The target is a SHOCT domain-containing protein from Christensenella massiliensis.

Target sequence: MYNLYVSTDENNIVTAMYLDLFEEPKEGDIAAESFEGEYDFSLHCGRVLQDNDGHYNYKISDGRLMLRTDSEKADDTLPETAEEKAEKFDALSALLVEKGILTQEEMDGLMAKTDETEGKV

Starting nanobody, numbered sequentially along the chain: QVQLQESGGGLVMTGGSLRLSCAVSGRTSNVFAVAWFRQAPGKEREFVSGMILSDGKTYSADSVKDRFTISRDKTKNTVYLQMNSLKPEDTAVYYCAAFETRDPSRSYTFFDRAYWGQGTQVTVSS

The predicted pose of the binder on its target:
């Protein structure tokens, strides 16, 4: 038997999930579900923390793990996306090069270091 | 930004075989799992087979575990689904998904985002 634990923010939105099979529960985290038997990836892989727009998918209500509705998500204030951050970085970088603060060669070097670590599937 | 491209779907007779491919590209450094799902008309999307990339362990739904095998080629960043002894019940759109996490210590249980391919149709006729 093992448990799914969740961390929540001040609005009871779930910001992390983990199993006590792999780490000790942190103080203040909530035991949201219990499972029998051995670890089964298929039971957990579908519980992705954020949707495609960056909204958190889950909340705790009355001690229970629940999906957030589209209506609930409509009230969110989302952090900047990686694409939005990249667009701002590109715009700033282009301005810095245009004003002679950086060379294009220097900027290209910074971008290469950002991409230096490549994942393998 | 992770992009997935499935290929290898098609029409096959009962008892036949197909091999699906999922090419994974983009910013893959935080991808720690890849899995295949399928969705038949009128049904919910269901898990087929998945792999935890850190140790290569695989998991398959009971309905397919003796017929389907997930594998990978790290040099091509490609994940495969070998589908043998196909049945009409296997007819579905097959999707690959890549699961990203900012906390690799929790890659067995916790993914921040999922990225999905467009799907490839598999039709098994009698």

All structures and effects on binding described here are a model's predictions, presumably reasonable but not measured.

The first mutant, F99->I + D112->P, is far less likely to bind than the starting design, by the model. In the starting CDR3, F99 rests against target C45 and V48, and D112 forms a backbone hydrogen bond with target Q50. The mutant cannot be placed on the target with confidence. Isoleucine has less reach than phenylalanine, and proline lacks a backbone NH and restricts the loop, so either swap could be responsible.

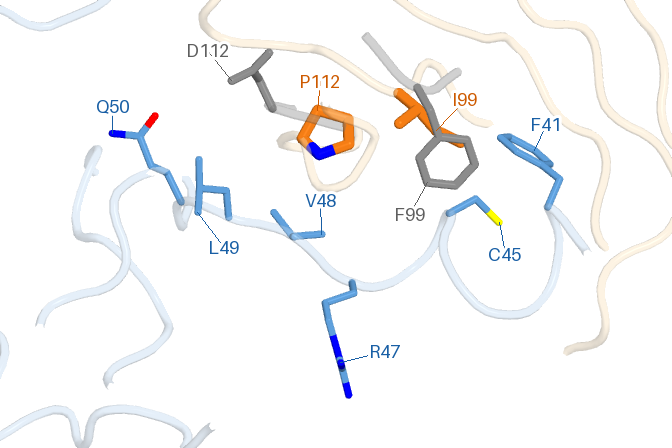
F99->I + D112->P near target C45, V48 and Q50, with old side chains in gray, new ones in orange and target residues in blue. Each close-up shows one of several predicted models, with close polar atoms joined by dashes; the description keeps to bonds found in a majority of the models.

T109->V + F110->M leaves predicted affinity about unchanged, and neither swap is kept. At CDR3 position 109, valine retains threonine's contact with target L19 and trades Y18 for F22 and Y39. Methionine at 110 still touches target M17 but moves from A16 and L49 to L4, H44 and R47, while binder R113 loses a hydrogen bond to the backbone of target N52. The loop appears to exchange one set of contacts for another of similar value.

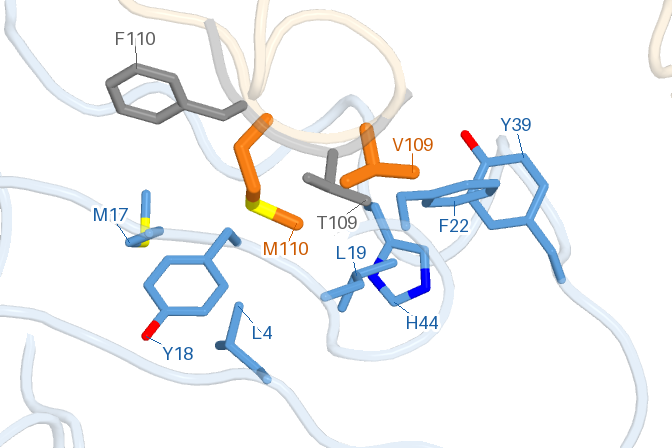
T109->V + F110->M with target L4, M17, L19, F22 and Y39.

Y108->G + D112->G scores far below the starting design. Binder Y108 normally lies against target F22 and Y39, with its backbone hydrogen-bonded to Y39, and D112 pairs with the backbone of target Q50. The model finds no reliable binding mode for the mutant. Glycines can still form backbone bonds, so the likelier problems are the missing side chain at 108 and a more flexible CDR3.

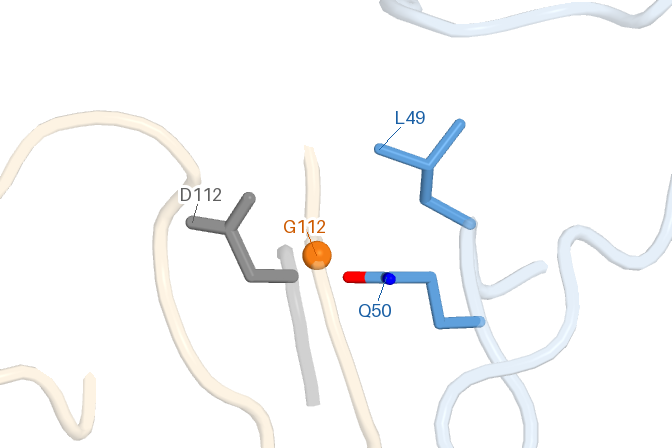
D112->G beside target L49 and Q50.

With F99->P + R106->F, predicted affinity decreases sharply. The swaps remove the binder ring that covers target C45 and V48 and the CDR3 arginine that touches target Y18 and forms a salt bridge with E23. Phenylalanine at 106 would avoid the like charge of nearby target K26, but it cannot replace the salt bridge, and proline at 99 may distort the base of the loop. The modelled complex is too uncertain to separate these effects.

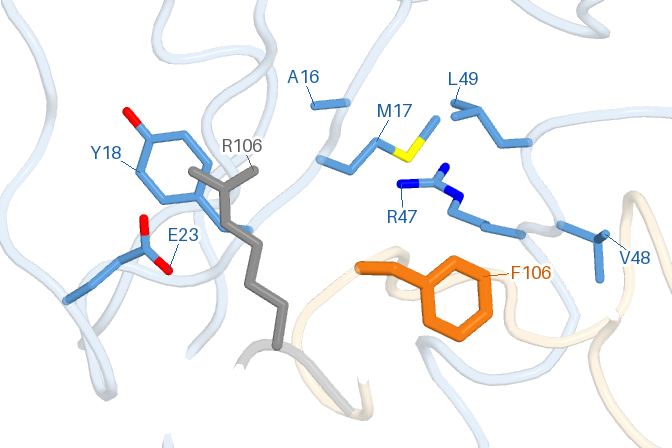
R106->F, with the mutant laid onto the earlier design's pose, near target Y18 and E23.

S29->L + F110->E is expected to be a stronger binder than the starting design and becomes the best design so far. In CDR1, serine only grazes target E118, and leucine at this stage only grazes E118 and G119. In CDR3, glutamate preserves phenylalanine's contacts with target A16 and L49 and adds a hydrogen bond to the backbone of M17. Binder R102 also gains hydrogen bonds to target Y56 and the T15 backbone, and binder D112 gains one to target Q50. A carboxylate plausibly suits this strand because it can accept a bond from an exposed backbone NH, although the gain belongs to both swaps together.

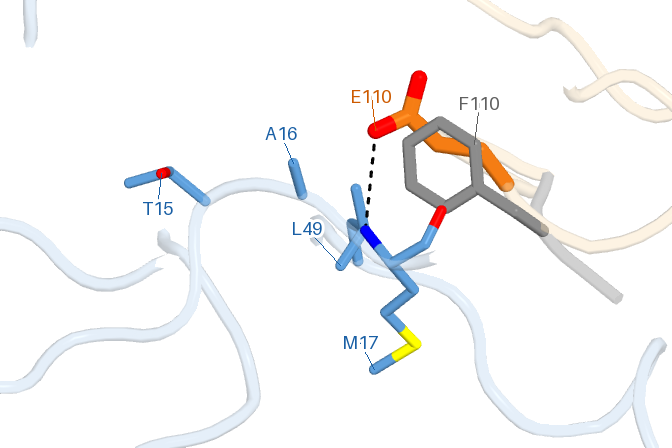
F110->E beside target T15, A16, M17 and L49.

Y59->F + Y115->M scores far below the best design so far. In CDR2, phenylalanine sits against target Y39 and F41 just as tyrosine does, and CDR3 position 115 has no consistent contact with the target before or after. Binder T109 loses its contact with target Y18, but the contacts do not explain so large a drop.

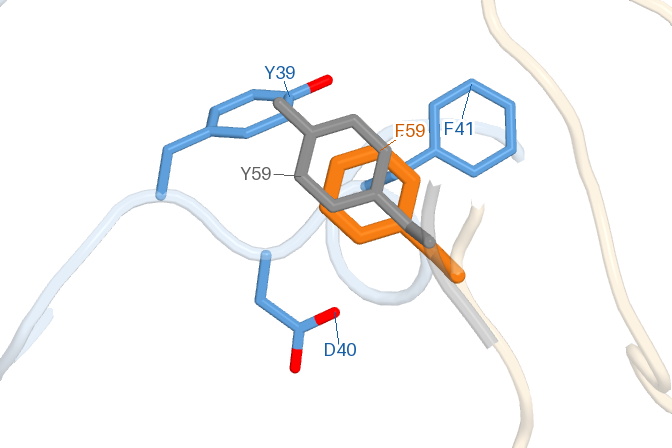
Y59->F next to target Y39, D40 and F41.

For T109->V + E110->F, the model makes binding much less likely. Binder V109 shifts from target Y18 toward F22 while staying on L19. The restored F110 touches target M17 and Y18 but gives up A16, L49 and the hydrogen bond to the M17 backbone. Binder F111 also loses target H44, and binder D112 loses a hydrogen bond to target Q50. Since T109->V was part of a neutral mutant earlier, the missing glutamate is the likelier cause, though it is not tested alone.

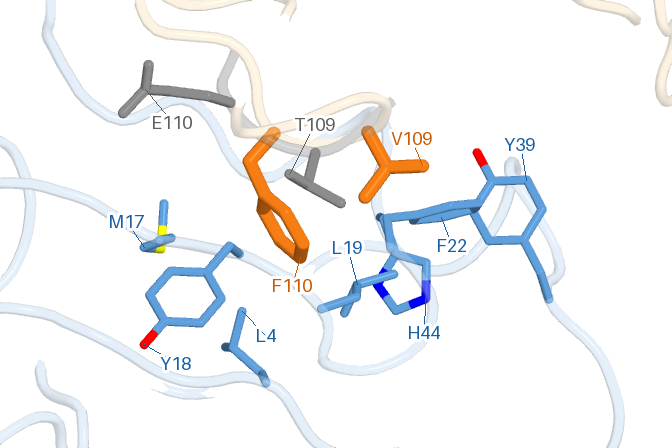
T109->V + E110->F among target M17, Y18, L19 and F22.

Predicted affinity increases with Y108->M + D112->W, and both swaps are carried forward into the best design so far. Binder M108 keeps tyrosine's contacts with target F22 and Y39, including the backbone hydrogen bond. Binder W112 keeps the backbone pairing with target L49 and Q50, and replaces aspartate's side-chain bond to Q50 with packing against L49, Q50 and Y56. Binder R102 loses its bond to target Y56. The surface buried by the large indole ring probably outweighs the lost polar bonds, though methionine may also contribute.

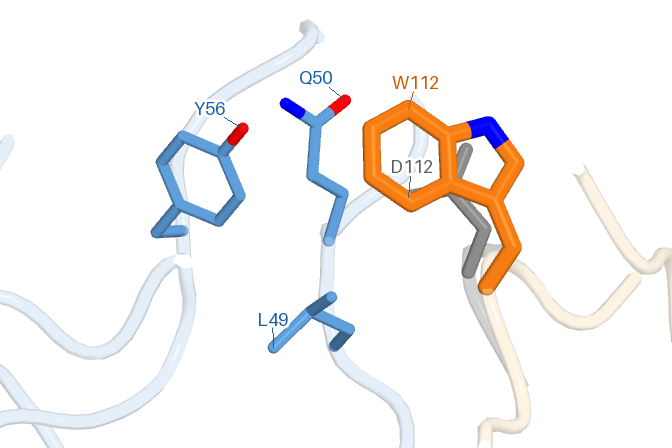
D112->W alongside target L49, Q50 and Y56.

L29->N + F99->L is expected to be a much weaker binder. In the best design so far, L29 has settled against target T117, E118 and G119, whereas asparagine makes no lasting contact. Binder F99 spans target F41, C45 and V48, but leucine reaches only C45. The loss spreads, with binder A35, L53 and Y59 losing target F41, V121 and D40, respectively. A smaller side chain at 99 may underfill the hydrophobic center of the interface while CDR1 loosens at its edge.

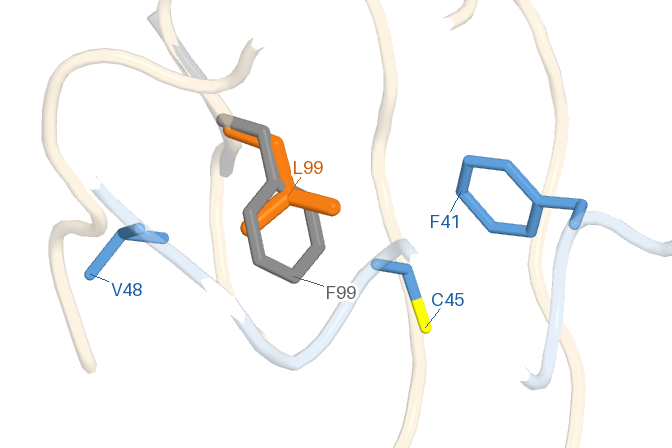
F99->L facing target F41, C45 and V48.

L29->H + R113->S scores below the best design so far. Histidine does not hold leucine's place on target T117 to G119. In CDR3, R113 lies along target Q50 and hydrogen-bonds to it, while the short serine only brushes V48 and Q50. Neighboring binder W112 also loses its backbone bond to target L49, which suggests that arginine helps hold this stretch of the loop in position.

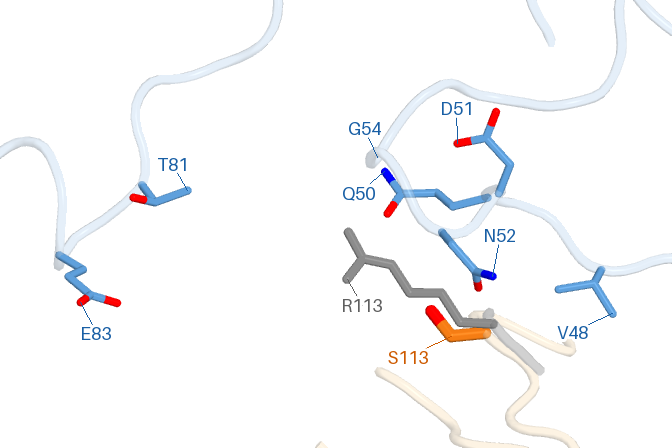
R113->S near target V48, Q50, D51 and N52.

A large decrease in predicted affinity follows L29->T + Y59->N. Binder T29 forms a hydrogen bond to the backbone of target G119 but lacks leucine's broader packing. Binder Y59 covers target Y39, D40 and F41, whereas asparagine makes only glancing contact with D40 and F41. The new hydrogen bond seems insufficient to offset the packing lost at both positions.

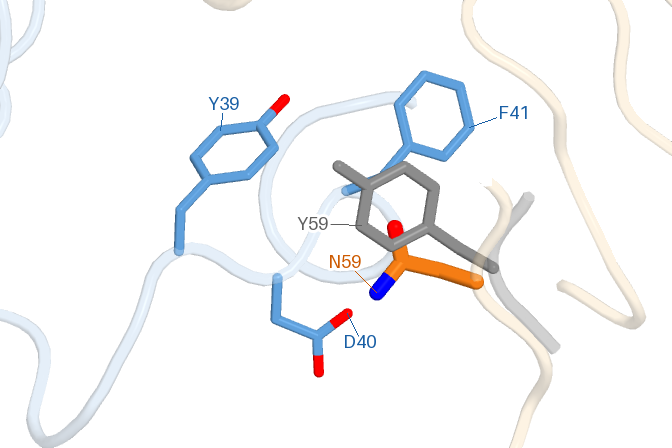
Y59->N beside target Y39, D40 and F41.

G26->K + Y59->W is about as likely to bind as the best design so far, by the model, and is not adopted. In CDR1, glycine just reaches target E118, and lysine finds no steady partner despite that nearby negative charge. Binder W59 loses target D40 but stays against Y39 and F41. Position 59 thus appears to tolerate another large aromatic. Tryptophan and tyrosine both carry a polar group that phenylalanine lacks, but the contacts do not show whether this matters.

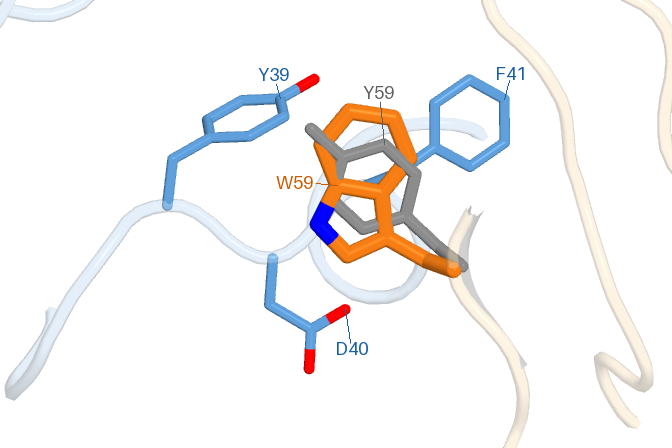
Y59->W with target Y39, D40 and F41.

L29->E + R113->V scores far below the best design so far. It removes the binder leucine that rests on target T117 to G119 and the binder arginine that bonds to target Q50, and no dependable complex is predicted. Glutamate may be repelled by target E118, and the short, nonpolar valine cannot supply arginine's hydrogen bond.

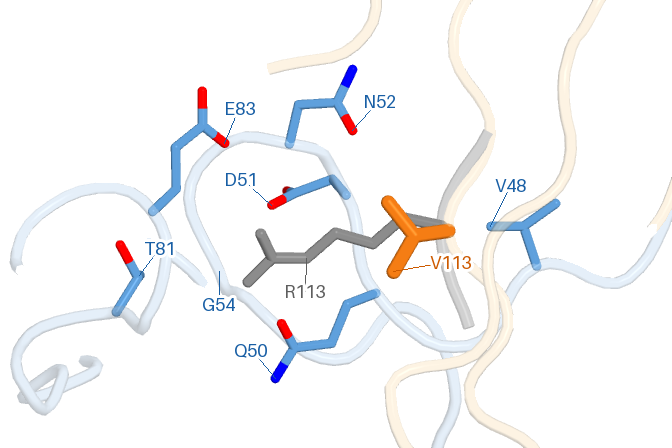
R113->V, with the mutant laid onto the earlier design's pose, near target V48, Q50 and D51.

Predicted affinity holds roughly level with G26->W + M108->L, so the best design so far stays as it is. Where glycine scarcely meets target E118, binder W26 lies against G119, K120 and V121 and pairs with the G119 backbone. Binder L108 reproduces methionine's contacts with target F22 and Y39. Binder V79 also reaches target V121, and the backbone of binder T109 bonds to target R47. These additions bring no clear gain, perhaps because much of the new contact is with the end of the target chain, which may be mobile.

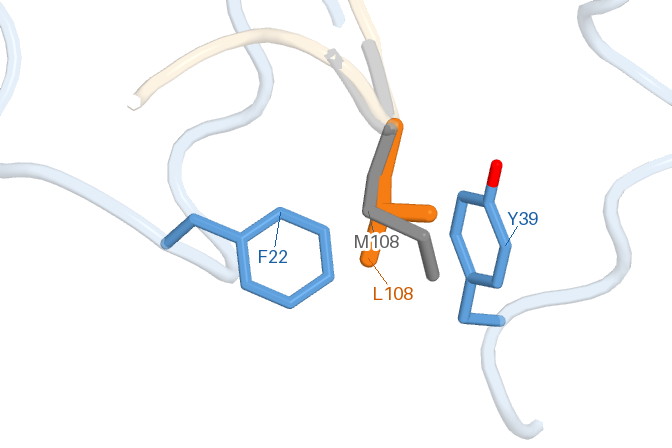
M108->L against target F22 and Y39.

By the model, F99->M + R113->F is far less likely to bind. The binder loses the ring that spans target F41, C45 and V48 along with the arginine on target Q50, and its position on the target becomes uncertain. Methionine is hydrophobic but lacks a rigid, flat face, and phenylalanine has no side-chain hydrogen-bond donor. Either could account for the drop.

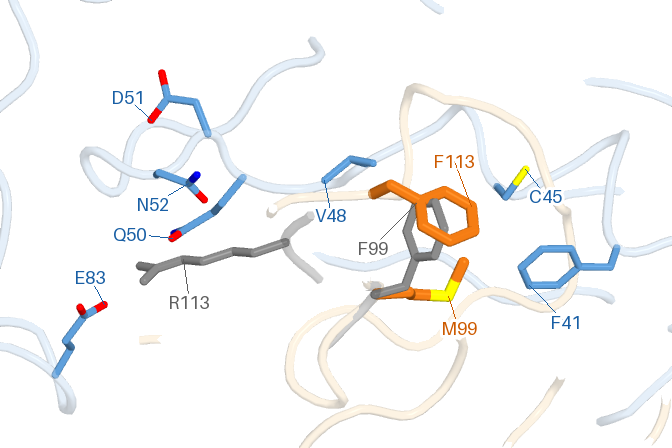
F99->M + R113->F, with the mutant laid onto the earlier design's pose, near target F41, C45, V48 and Q50.

L29->S + W112->D, which restores two starting residues, is expected to be a weaker binder than the best design so far. Serine lets go of target T117 to G119. Aspartate keeps the backbone pairing with target L49 and Q50 and regains its side-chain bond to Q50, but lacks tryptophan's packing on L49, Q50 and Y56. Binder R102 recovers its bond to target Y56, while binder R113 no longer packs along target Q50. The recovered polar bonds appear to be worth less than the packing they replace.

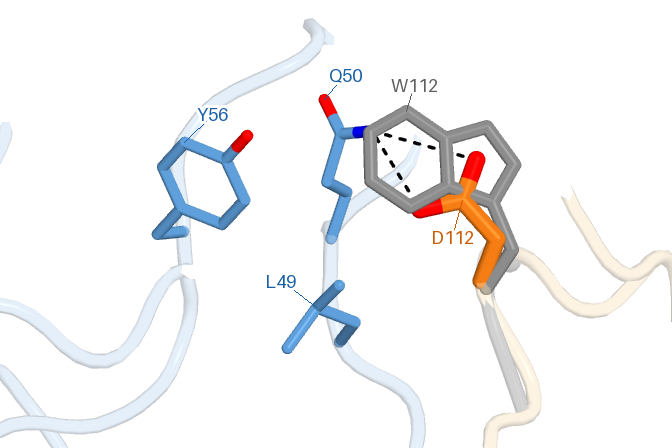
W112->D beside target L49, Q50 and Y56.

The best design overall is S29->L + Y108->M + F110->E + D112->W. It scores far above the starting nanobody, and its interface is predicted with confidence.

Final sequence: QVQLQESGGGLVMTGGSLRLSCAVSGRTLNVFAVAWFRQAPGKEREFVSGMILSDGKTYSADSVKDRFTISRDKTKNTVYLQMNSLKPEDTAVYYCAAFETRDPSRSMTEFWRAYWGQGTQVTVSS

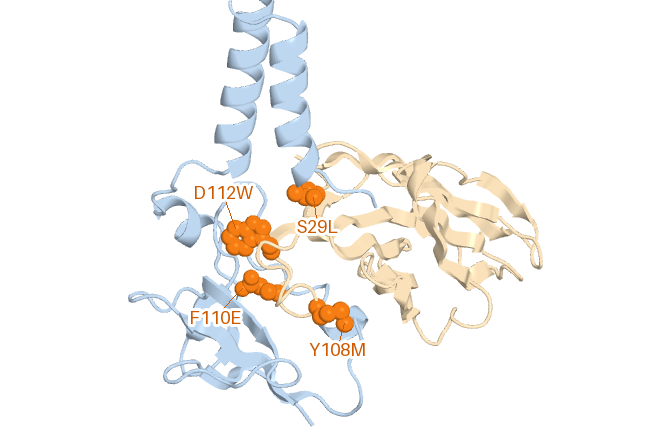
The whole final complex, with the target in pale blue, the binder in pale orange and side chains that differ from the start as orange spheres.

The predictions favor a binder that covers the hydrophobic patch at target F41, C45 and V48 and pairs its CDR3 backbone with target L49 and Q50. Binder F99 and F111 cover the patch, supported by A33, A35, F37, F47 and I52, with tyrosine or tryptophan at 59 facing target Y39 and F41. Along CDR3, the model favors tryptophan at 112 against target L49, Q50 and Y56, glutamate at 110 to bond with the target M17 backbone, and arginine at 113 for target Q50. Binder R106 supplies a salt bridge to target E23. Position 108 appears to need a sizable hydrophobic side chain against target F22 and Y39, but not necessarily a ring. In CDR1, leucine at 29 is the preferred partner for target T117 to G119, while extra bulk at 26 brings no evident benefit.

Because every mutant combines two swaps, these preferences for individual positions are inferences. With that limit, the predictions argue against replacing F99 or R113, placing polar residues at 29, shrinking the side chain at 59, returning phenylalanine to 110, or putting glycine or proline into the stretch of CDR3 that meets the target.